# Side-chain recognition between a minibinder and CheD

The surface covered by this binder lies on CheD, a probable chemoreceptor glutamine deamidase from Planctomycetia. It consists mostly of loops, with contributions from strands and a short stretch of helix, and it mixes hydrophobic side chains with charged groups and exposed backbone.

Target sequence: MIDGGERLQLVTTGEAVVKIGELGLAGGAGVLRTLLGSCIGLCVYDRQRRIGGLAHIVLPDSHGRQDSLGKYADTAVPELIRQITLAGGRAGSLNAKIAGGADMFAAAKTMTVGSQNRTAVLACLKLRDIPVLKDHCGGEQGRRMYFFPETGRVRIEIVGQEPVDL

Starting sequence of the 88-residue helical minibinder: SALEKFLKYLEKVGDETLEALFNEYVQVKEYLIKVKRRTGGLDKKARERFKIGKKILKEMKKIVKEKSGDKEAEELLEAFEKQLDELQ

In silico complex, binder last:
């Protein structure tokens, strides 16, 4: 979590964990990692500048709350864009990859919280003309998401399966 | 806050099962807060989610007790349960 919440520290070496409801920012040889169940992991990336960030989004709508900007799709998306811009990125150069949104405890037959989160994140990105290059969501299993800004690669790991690069 | 303290505990222990359970608990809790704020109570769907939250906390308590007997972590889980119970 960032100190004071206004400007994220850019991770440029090593690996940092983005915890639930948090945002992280990375460039260079930095790596961001998060563990996803029903939450959405959102990666936003400036390929030209090799700067990006990862948000661990819990719910679709803040309903005007601003004390946890990373927790909600409607606040996390613009905040992640703002942080990337502050770090030298350009809003017009951004793309996105998302993962998560599993239904881990479900017998649900209709829209789940994970599905609602995915829908909200996609809507927020579309509103801002950010193309979604990859979408690795749904299912019933948790997954680990890694973001490598040096290459723009996002790796997904699910227990018992071979890793997938998005 | 109790959430922040438990996040520090999770980082120290490094147990992915416990982390996944905590993440799901947080999502359940936030969903229930949303429903209660919107409508003043829990409907049938929200009550099902409440039961899932209680099950998650039970599993977390079991893991914390088995791993270390860390009294602060156990107290944080009791606080989480009280907070969850207040939402019904």
């Amino acid at each position: 979590m960032i100190d004071g919440g206004e400007r994220l520290q850019l991770v440029t070496t090593g690996e940092a964990v983005v915890k639930i409801g948090e945002l992280g920012l990375a460039g260079g040889a930095g790596v961001l990692r998060t563990l996803l169940g029903s939450c959405i992991g959102l990666c936003v990336y400036d390929r030209q500048r090799r700067i990006g960030g990862l948000a661990h989004i819990v719910l679709p709508d803040s309903h005007g709350r601003q004390d946890s900007l990373g927790k909600y799709a409607d606040t996390a998306v613009p905040e992640l864009i703002r942080q990337i811009t502050l770090a030298g990125g350009r809003a017009g150069s951004l793309n996105a990859k998302i993962a998560g949104g599993a239904d881990m405890f479900a017998a649900a037959k209709t829209m789940t919280v994970g599905s609602q989160n995915r829908t909200a994140v996609l809507a927020c990105l579309k509103l801002r003309d950010i193309p979604v290059l990859k979408d690795h969501c749904g299912g019933e299993q948790g997954r680990r998401m890694y973001f490598f800004p040096e290459t723009g690669r996002v790796r997904i790991e699910i227990v018992g399966q071979e890793p997938v690069d998005l | 806050s109790a959430l922040e303290k438990f996040l520090k505990y999770l980082e120290k222990v490094g147990d992915e099962t416990l982390e996944a359970l905590f993440n799901e608990y947080v999502q359940v809790k936030e969903y229930l807060i949303k429903v209660k704020r919107r409508t003043g109570g829990l409907d049938k769907k929200a009550r099902e989610r409440f039961k899932i939250g209680k099950k998650i906390l039970k599993e977390m308590k079991k893991i914390v007790k088995e791993k270390s007997g860390d009294k602060e972590a156990e107290e944080l889980l009791e606080a989480f349960e009280k907070q969850l119970d207040e939402l019904q």

The binder's second helix supplied most of the interface, with further contacts from the first and third. All complexes described here were modeled, and the binding outcomes are predictions drawn from them rather than measurements. Each round was compared with its parent sequence, the best design up to that point.

## Round 1: Asn23Arg

Once Asn23Arg was introduced, the binder was predicted to hold the target far more loosely. In the parent sequence, Asn23 on the second helix lay against target Ile20 and hydrogen-bonded to the backbone of target Leu35. The variant could not be placed reliably. A short amide plausibly suited this close approach to the backbone better than a long, charged side chain.

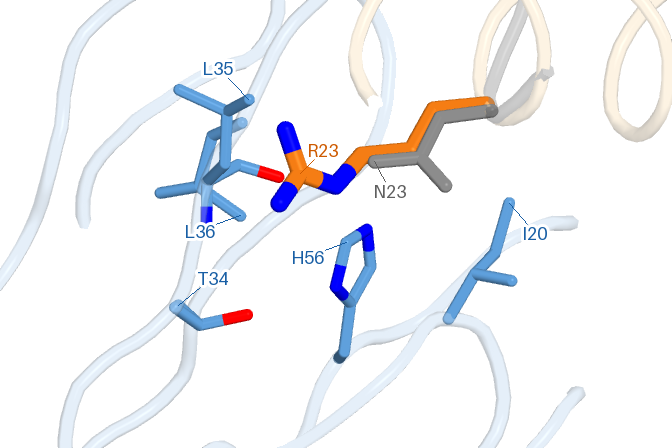
Asn23Arg laid onto the parent pose, with the old side chain in gray, the new one in orange, and target Ile20, Thr34, Leu35, Leu36 and His56 in blue. Dashes in these pictures mark polar contacts in a single prediction; the discussion ignores those that don't recur across predictions.

## Round 2: Ile56Met

The Ile56Met form had a much weaker predicted grip on the target. Ile56, on the third helix, had rested against target Phe105, whereas the variant had no dependable binding geometry. Both side chains are hydrophobic, so the loss may reflect shape, with branched isoleucine offering the aromatic ring a firmer surface than flexible methionine.

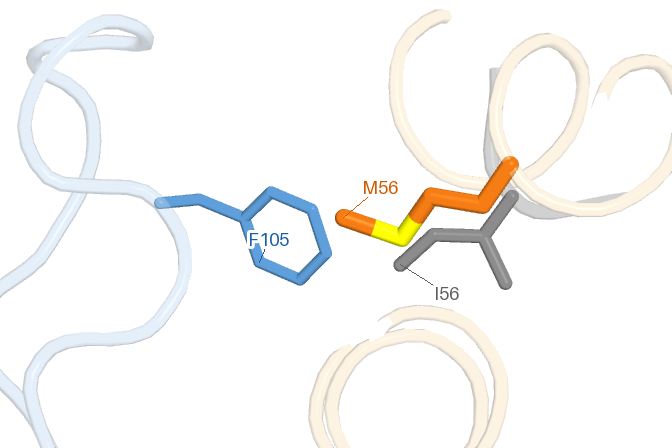
Ile56Met beside target Phe105.

## Round 3: Asn23Leu and Gln27Glu

The binder bearing Asn23Leu and Gln27Glu fell far short of the parent sequence in predicted binding. Gln27, one turn beyond Asn23, had hydrogen-bonded to target Ser38 and the Val58 backbone while touching Val58 and Val113. The mutations removed two amides able to donate hydrogen bonds, and no trustworthy complex emerged. This round alone could not divide the blame.

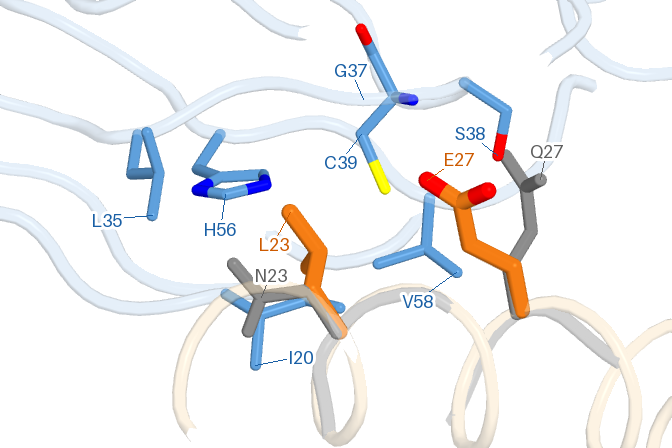
Asn23Leu and Gln27Glu laid onto the parent pose, near target Ile20, Leu35, Ser38 and Val58.

## Round 4: Glu30His

Here Glu30His was examined, and predicted binding was greatly diminished. Glu30, on the second helix, had lain against target Val58 and Leu59 and formed a salt bridge with target Lys71. The variant's placement was uncertain, but a mostly neutral histidine would be a poor substitute in that charge pair.

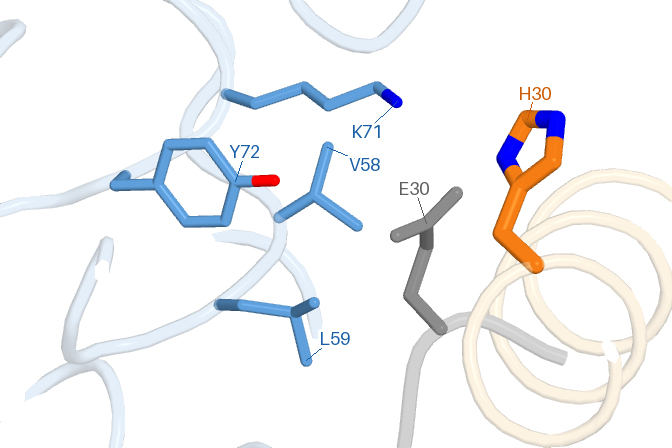
Glu30His with target Val58, Leu59, Lys71 and Tyr72.

## Round 5: Glu24His

Carrying Glu24His, the binder was predicted to bind worse than the parent sequence. Glu24, on the second helix, had hydrogen-bonded to both the side chain and backbone of target Ser38 and touched target Met104 and Phe105. The variant gave no reliable arrangement. A carboxylate can accept hydrogen bonds from two neighboring donors, a geometry that histidine probably could not reproduce.

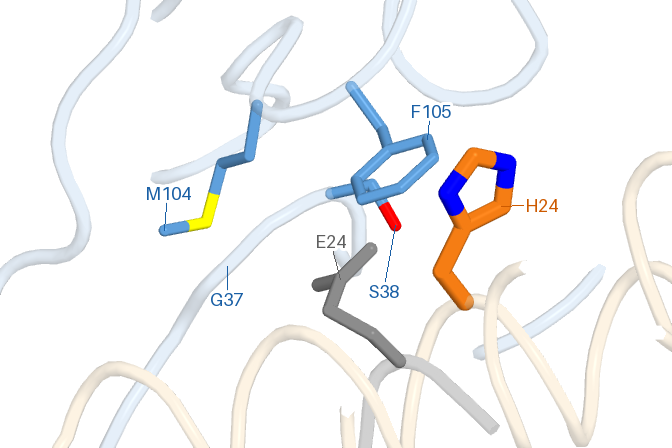
Glu24His with target Gly37, Ser38, Met104 and Phe105.

## Round 6: Asn23Leu

According to the prediction, Asn23Leu alone left the binder far less tightly bound. Its position on the target was unresolved. Leucine is close to asparagine in size but has no polar group for the backbone of target Leu35. Together with the arginine result, this suggested that the site required both compactness and hydrogen bonding.

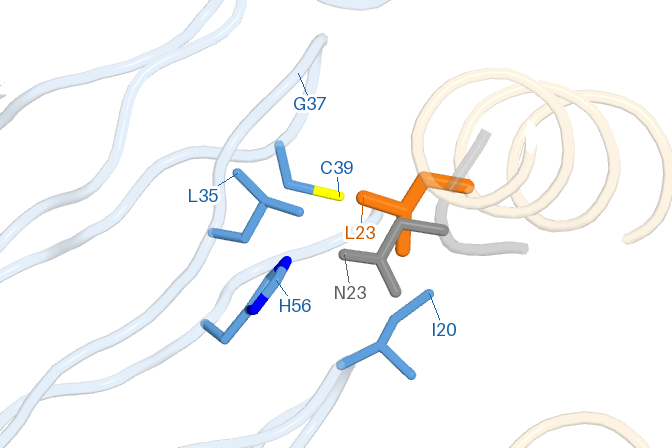
Asn23Leu with target Ile20, Leu35, Gly37, Cys39 and His56.

## Round 7: Glu19Asn and Leu21Phe

With Glu19Asn and Leu21Phe in place, modeled binding became much looser. On the second helix, Glu19 had leaned on target Leu35, while Leu21 only grazed target Phe105. Shortening one side chain or enlarging the other could have spoiled the fit, but the variant yielded no credible complex, and the two effects were not separated.

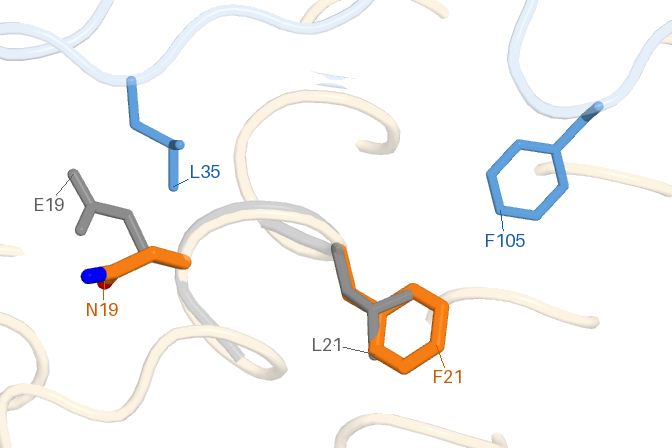
Glu19Asn and Leu21Phe laid onto the parent pose, with target Leu35 and Phe105.

## Round 8: Glu19Ile

The Glu19Ile form was computed to grip the target far less tightly. Isoleucine might seem a natural partner for target Leu35, yet the variant had no well-defined bound position. The original contact did not readily explain this, although both replacements tried at position 19 had less reach than glutamate.

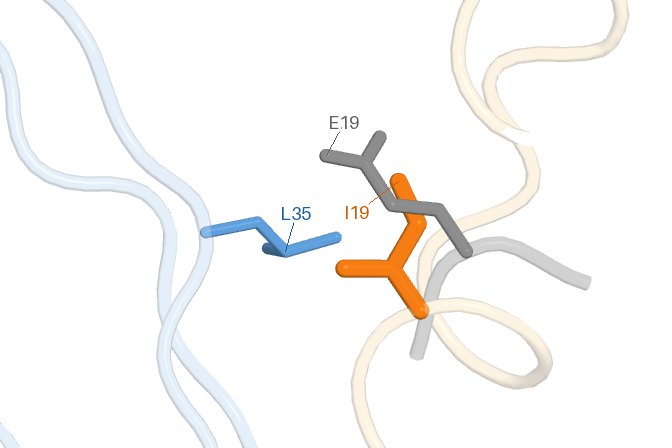
Glu19Ile beside target Leu35.

## Round 9: Gln27Arg

The binder bearing Gln27Arg underperformed the parent sequence by a wide predicted margin. Glutamine had linked target Ser38 to the Val58 backbone through hydrogen bonds, and arginine's contacts could not be established. Its extra length and positive charge probably fitted poorly in a space that accommodated a neutral amide.

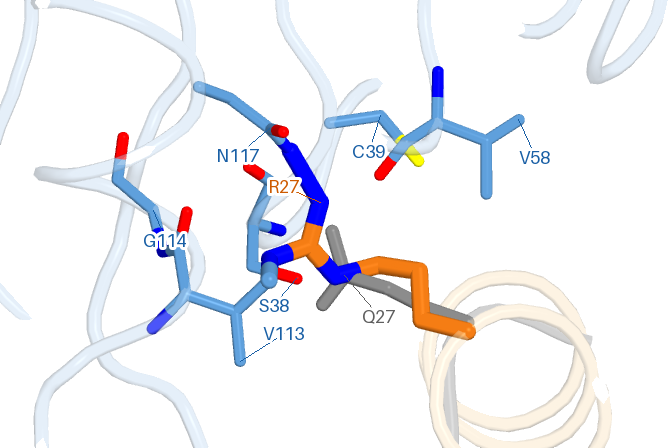
Gln27Arg among target Ser38, Cys39, Val58, Val113 and Asn117.

## Round 10: Glu24Met

When Glu24Met was examined, computed binding was sharply reduced. Methionine could in principle suit target Met104 and Phe105, but the binder found no convincing placement. As with histidine, the likely cost was the loss of glutamate's hydrogen bonds to target Ser38. The starting design therefore remained the parent sequence.

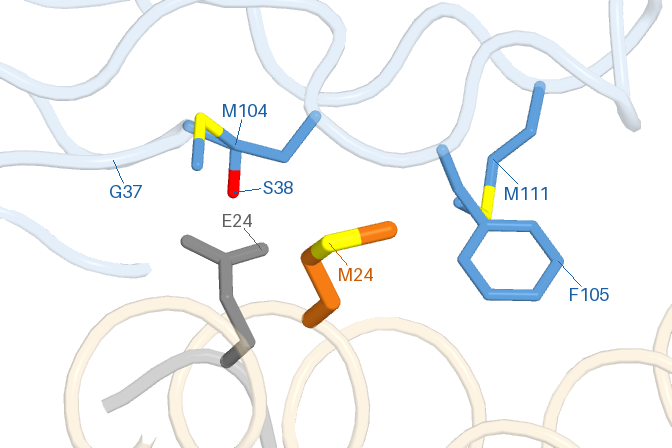
Glu24Met among target Gly37, Ser38, Met104, Phe105 and Met111.

## Round 11: Leu7Ser

Carrying Leu7Ser, the binder was predicted to bind far better than the parent sequence. Leu7, on the first helix, had scarcely reached target Lys19, whereas serine hydrogen-bonded to it. A small hydroxyl-bearing residue apparently suited this polar partner, which also paired with binder Glu11. Elsewhere, binder Gln27 exchanged its contact with target Val113 for one with Cys39. Leu7Ser was carried forward.

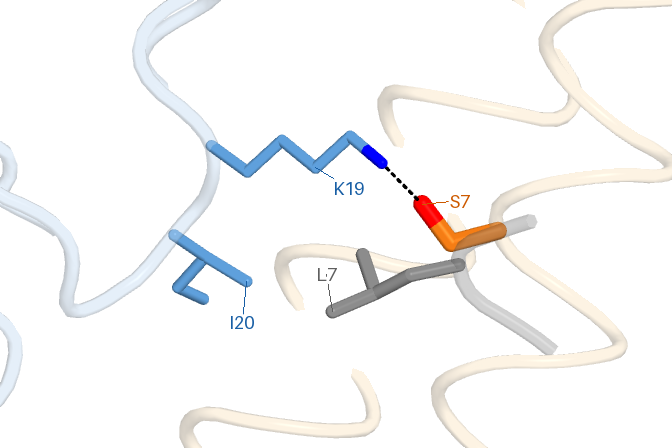
Leu7Ser with target Lys19 and Ile20.

## Round 12: Arg49Thr

By the model's estimate, Arg49Thr left the binder much less tightly bound. Arg49, on the third helix, had brushed target Val113. Threonine instead met target Met111, and binder Gln27 gained contacts with target Ser38 and Val113, including a hydrogen bond to the serine. These added contacts did not account for the decline. Arg49 was retained.

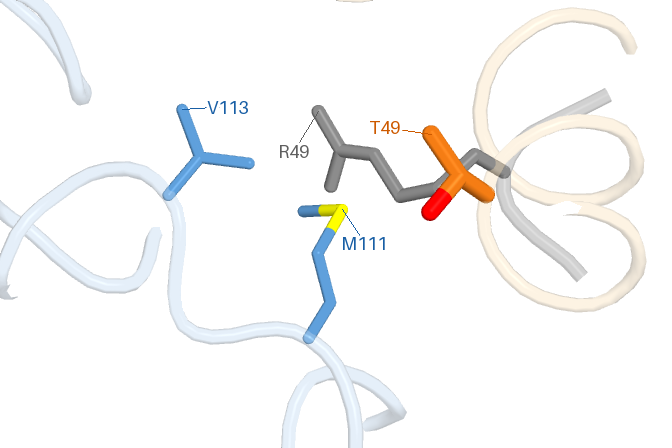
Arg49Thr with target Met111 and Val113.

## Round 13: Lys34Asp

Once Lys34Asp was introduced, the binder was predicted to hold the target far more tightly. Lys34, on the second helix, had touched target His63. Aspartate lay against target Leu59 instead, and binder Tyr31 picked up contact with target Val113. Charge reversal may have helped, since the neighboring target loop carried the positive Arg65. Lys34Asp joined Leu7Ser in the parent sequence.

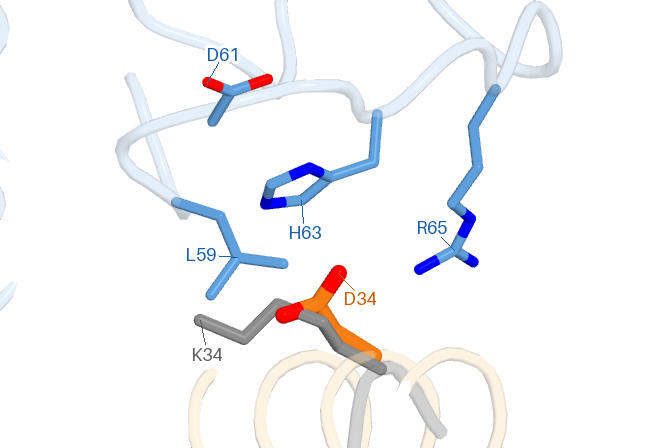
Lys34Asp with target Leu59, Asp61, His63 and Arg65.

## Round 14: Glu30Arg

The Glu30Arg form gripped the target much less tightly in the prediction. Glu30 sat near the like-charged target Asp67, but it also formed the salt bridge to Lys71 and touched Val58 and Leu59. With arginine, the binding geometry became uncertain. Alongside Glu30His, this implied that pairing with the lysine mattered more than avoiding the aspartate.

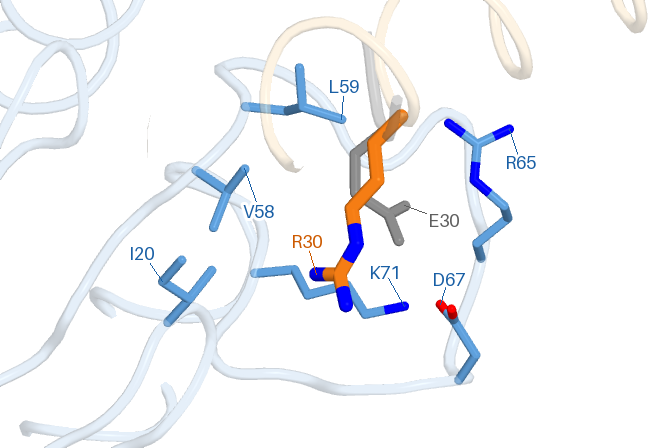
Glu30Arg among target Val58, Leu59, Arg65, Asp67 and Lys71.

## Round 15: Tyr31Asp and Ile52Arg

The binder bearing Tyr31Asp and Ile52Arg trailed far behind the parent sequence in predicted binding. Tyr31, on the second helix, had spanned target Leu59 and Val113, while aspartate hardly reached Leu59. On the third helix, Arg52 kept isoleucine's contact with target Phe105 but not with Ala107. Binder Gln27 gained contact with target Val113 and lost its hydrogen bond to the Val58 backbone. Both mutations put charge against hydrophobic surface, so either could have been responsible.

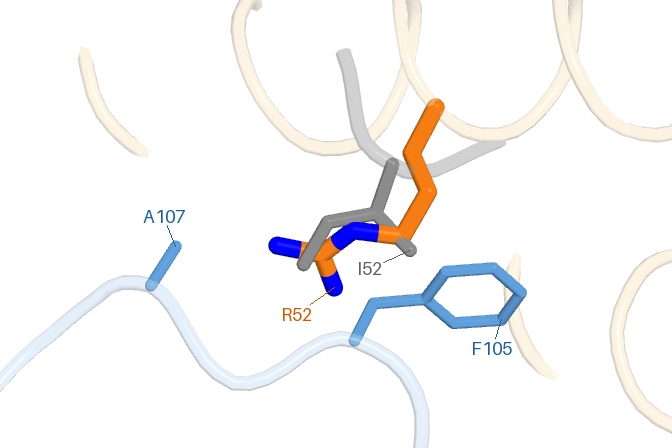
Ile52Arg with target Phe105 and Ala107.

## Round 16: Tyr31Met and Arg49Met

Here Tyr31Met and Arg49Met were examined together, and predicted binding was diminished. Met31 retained target Val113 but lost Leu59, while position 49 shifted from target Val113 to Met111. Binder Gln27 gained packing against target Ser38 and Val113, and binder Asp34 hydrogen-bonded to target His63. These gains apparently failed to compensate, although neither mutation was tested alone. Neither was kept.

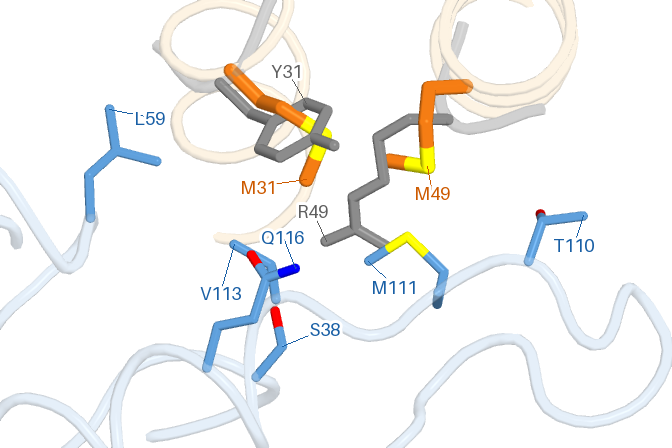
Tyr31Met and Arg49Met among target Ser38, Leu59, Met111, Val113 and Gln116.

## Round 17: Ala20Leu and Lys65Arg

Carrying Ala20Leu and Lys65Arg, the binder was predicted to bind better than the parent sequence. Ala20, on the second helix, had made only glancing contact with target Leu35, whereas leucine nestled against Leu35, Met104 and Gly142. Binder position 65, on the third helix, had no persistent target contact with either side chain. Fuller hydrophobic packing was a plausible explanation, but the pairing prevented credit from going to either mutation alone. Both were kept.

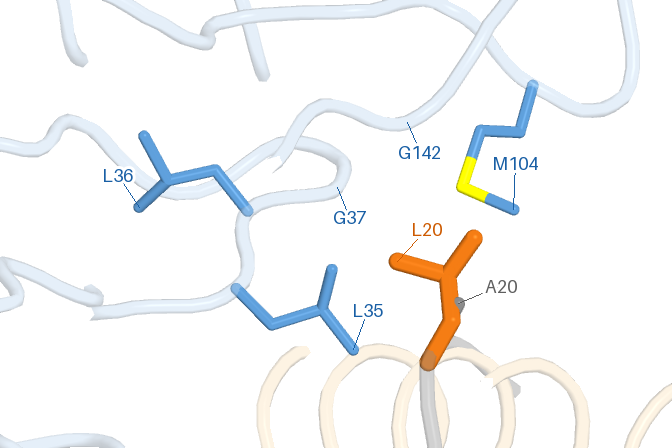
Ala20Leu among target Leu35, Leu36, Gly37, Met104 and Gly142.

## The resulting design

The best design combined Leu7Ser, Ala20Leu, Lys34Asp and Lys65Arg. Its predicted binding was far better than that of the starting design, and its interface was modeled with confidence.

Final sequence: SALEKFSKYLEKVGDETLELLFNEYVQVKEYLIDVKRRTGGLDKKARERFKIGKKILKEMKKIVREKSGDKEAEELLEAFEKQLDELQ

In this complex, binder Asp34 formed a salt bridge with target Arg65, consistent with the electrostatic reading of round 13. Binder Arg38 hydrogen-bonded to target His63, and binder Lys45 to target Gln116 and the Met111 backbone.

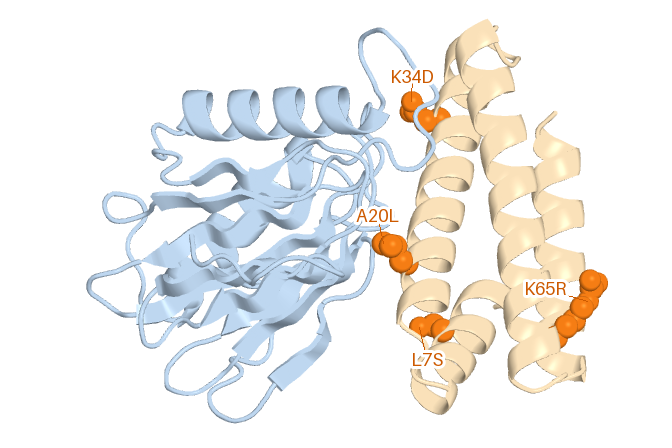
The whole final complex, with the target in pale blue, the binder in pale orange, and side chains that differ from the start as orange spheres.

## What this surface asks of a binder

The predictions favored a closely fitted polar center on the second helix: Asn23 for the backbone of target Leu35, Glu24 for target Ser38, and Gln27 for the backbone of target Val58. Around it, they favored partners for the target's positive charges, with Ser7 and Glu11 at Lys19, Glu30 at Lys71, and Asp34 at Arg65. Binder Glu16 also paired with target Arg144, although neither it nor Glu11 was varied.

The preferred packing set binder Glu19 against target Leu35, Leu20 against Leu35 and Met104, Tyr31 across Leu59 and Val113, and Ile52 and Ile56 against Phe105, with Arg49 beside Val113. The evidence for positions 20, 31 and 52 came only from paired mutations.

The predictions argued against replacing the central hydrogen-bonding residues, removing the negative charge at position 30, or putting isoleucine at 19, threonine at 49 or methionine at 56. More tentatively, they disfavored charge at positions 31 and 52. Added hydrophobicity accompanied a predicted gain only at position 20, where a small side chain had left room for it.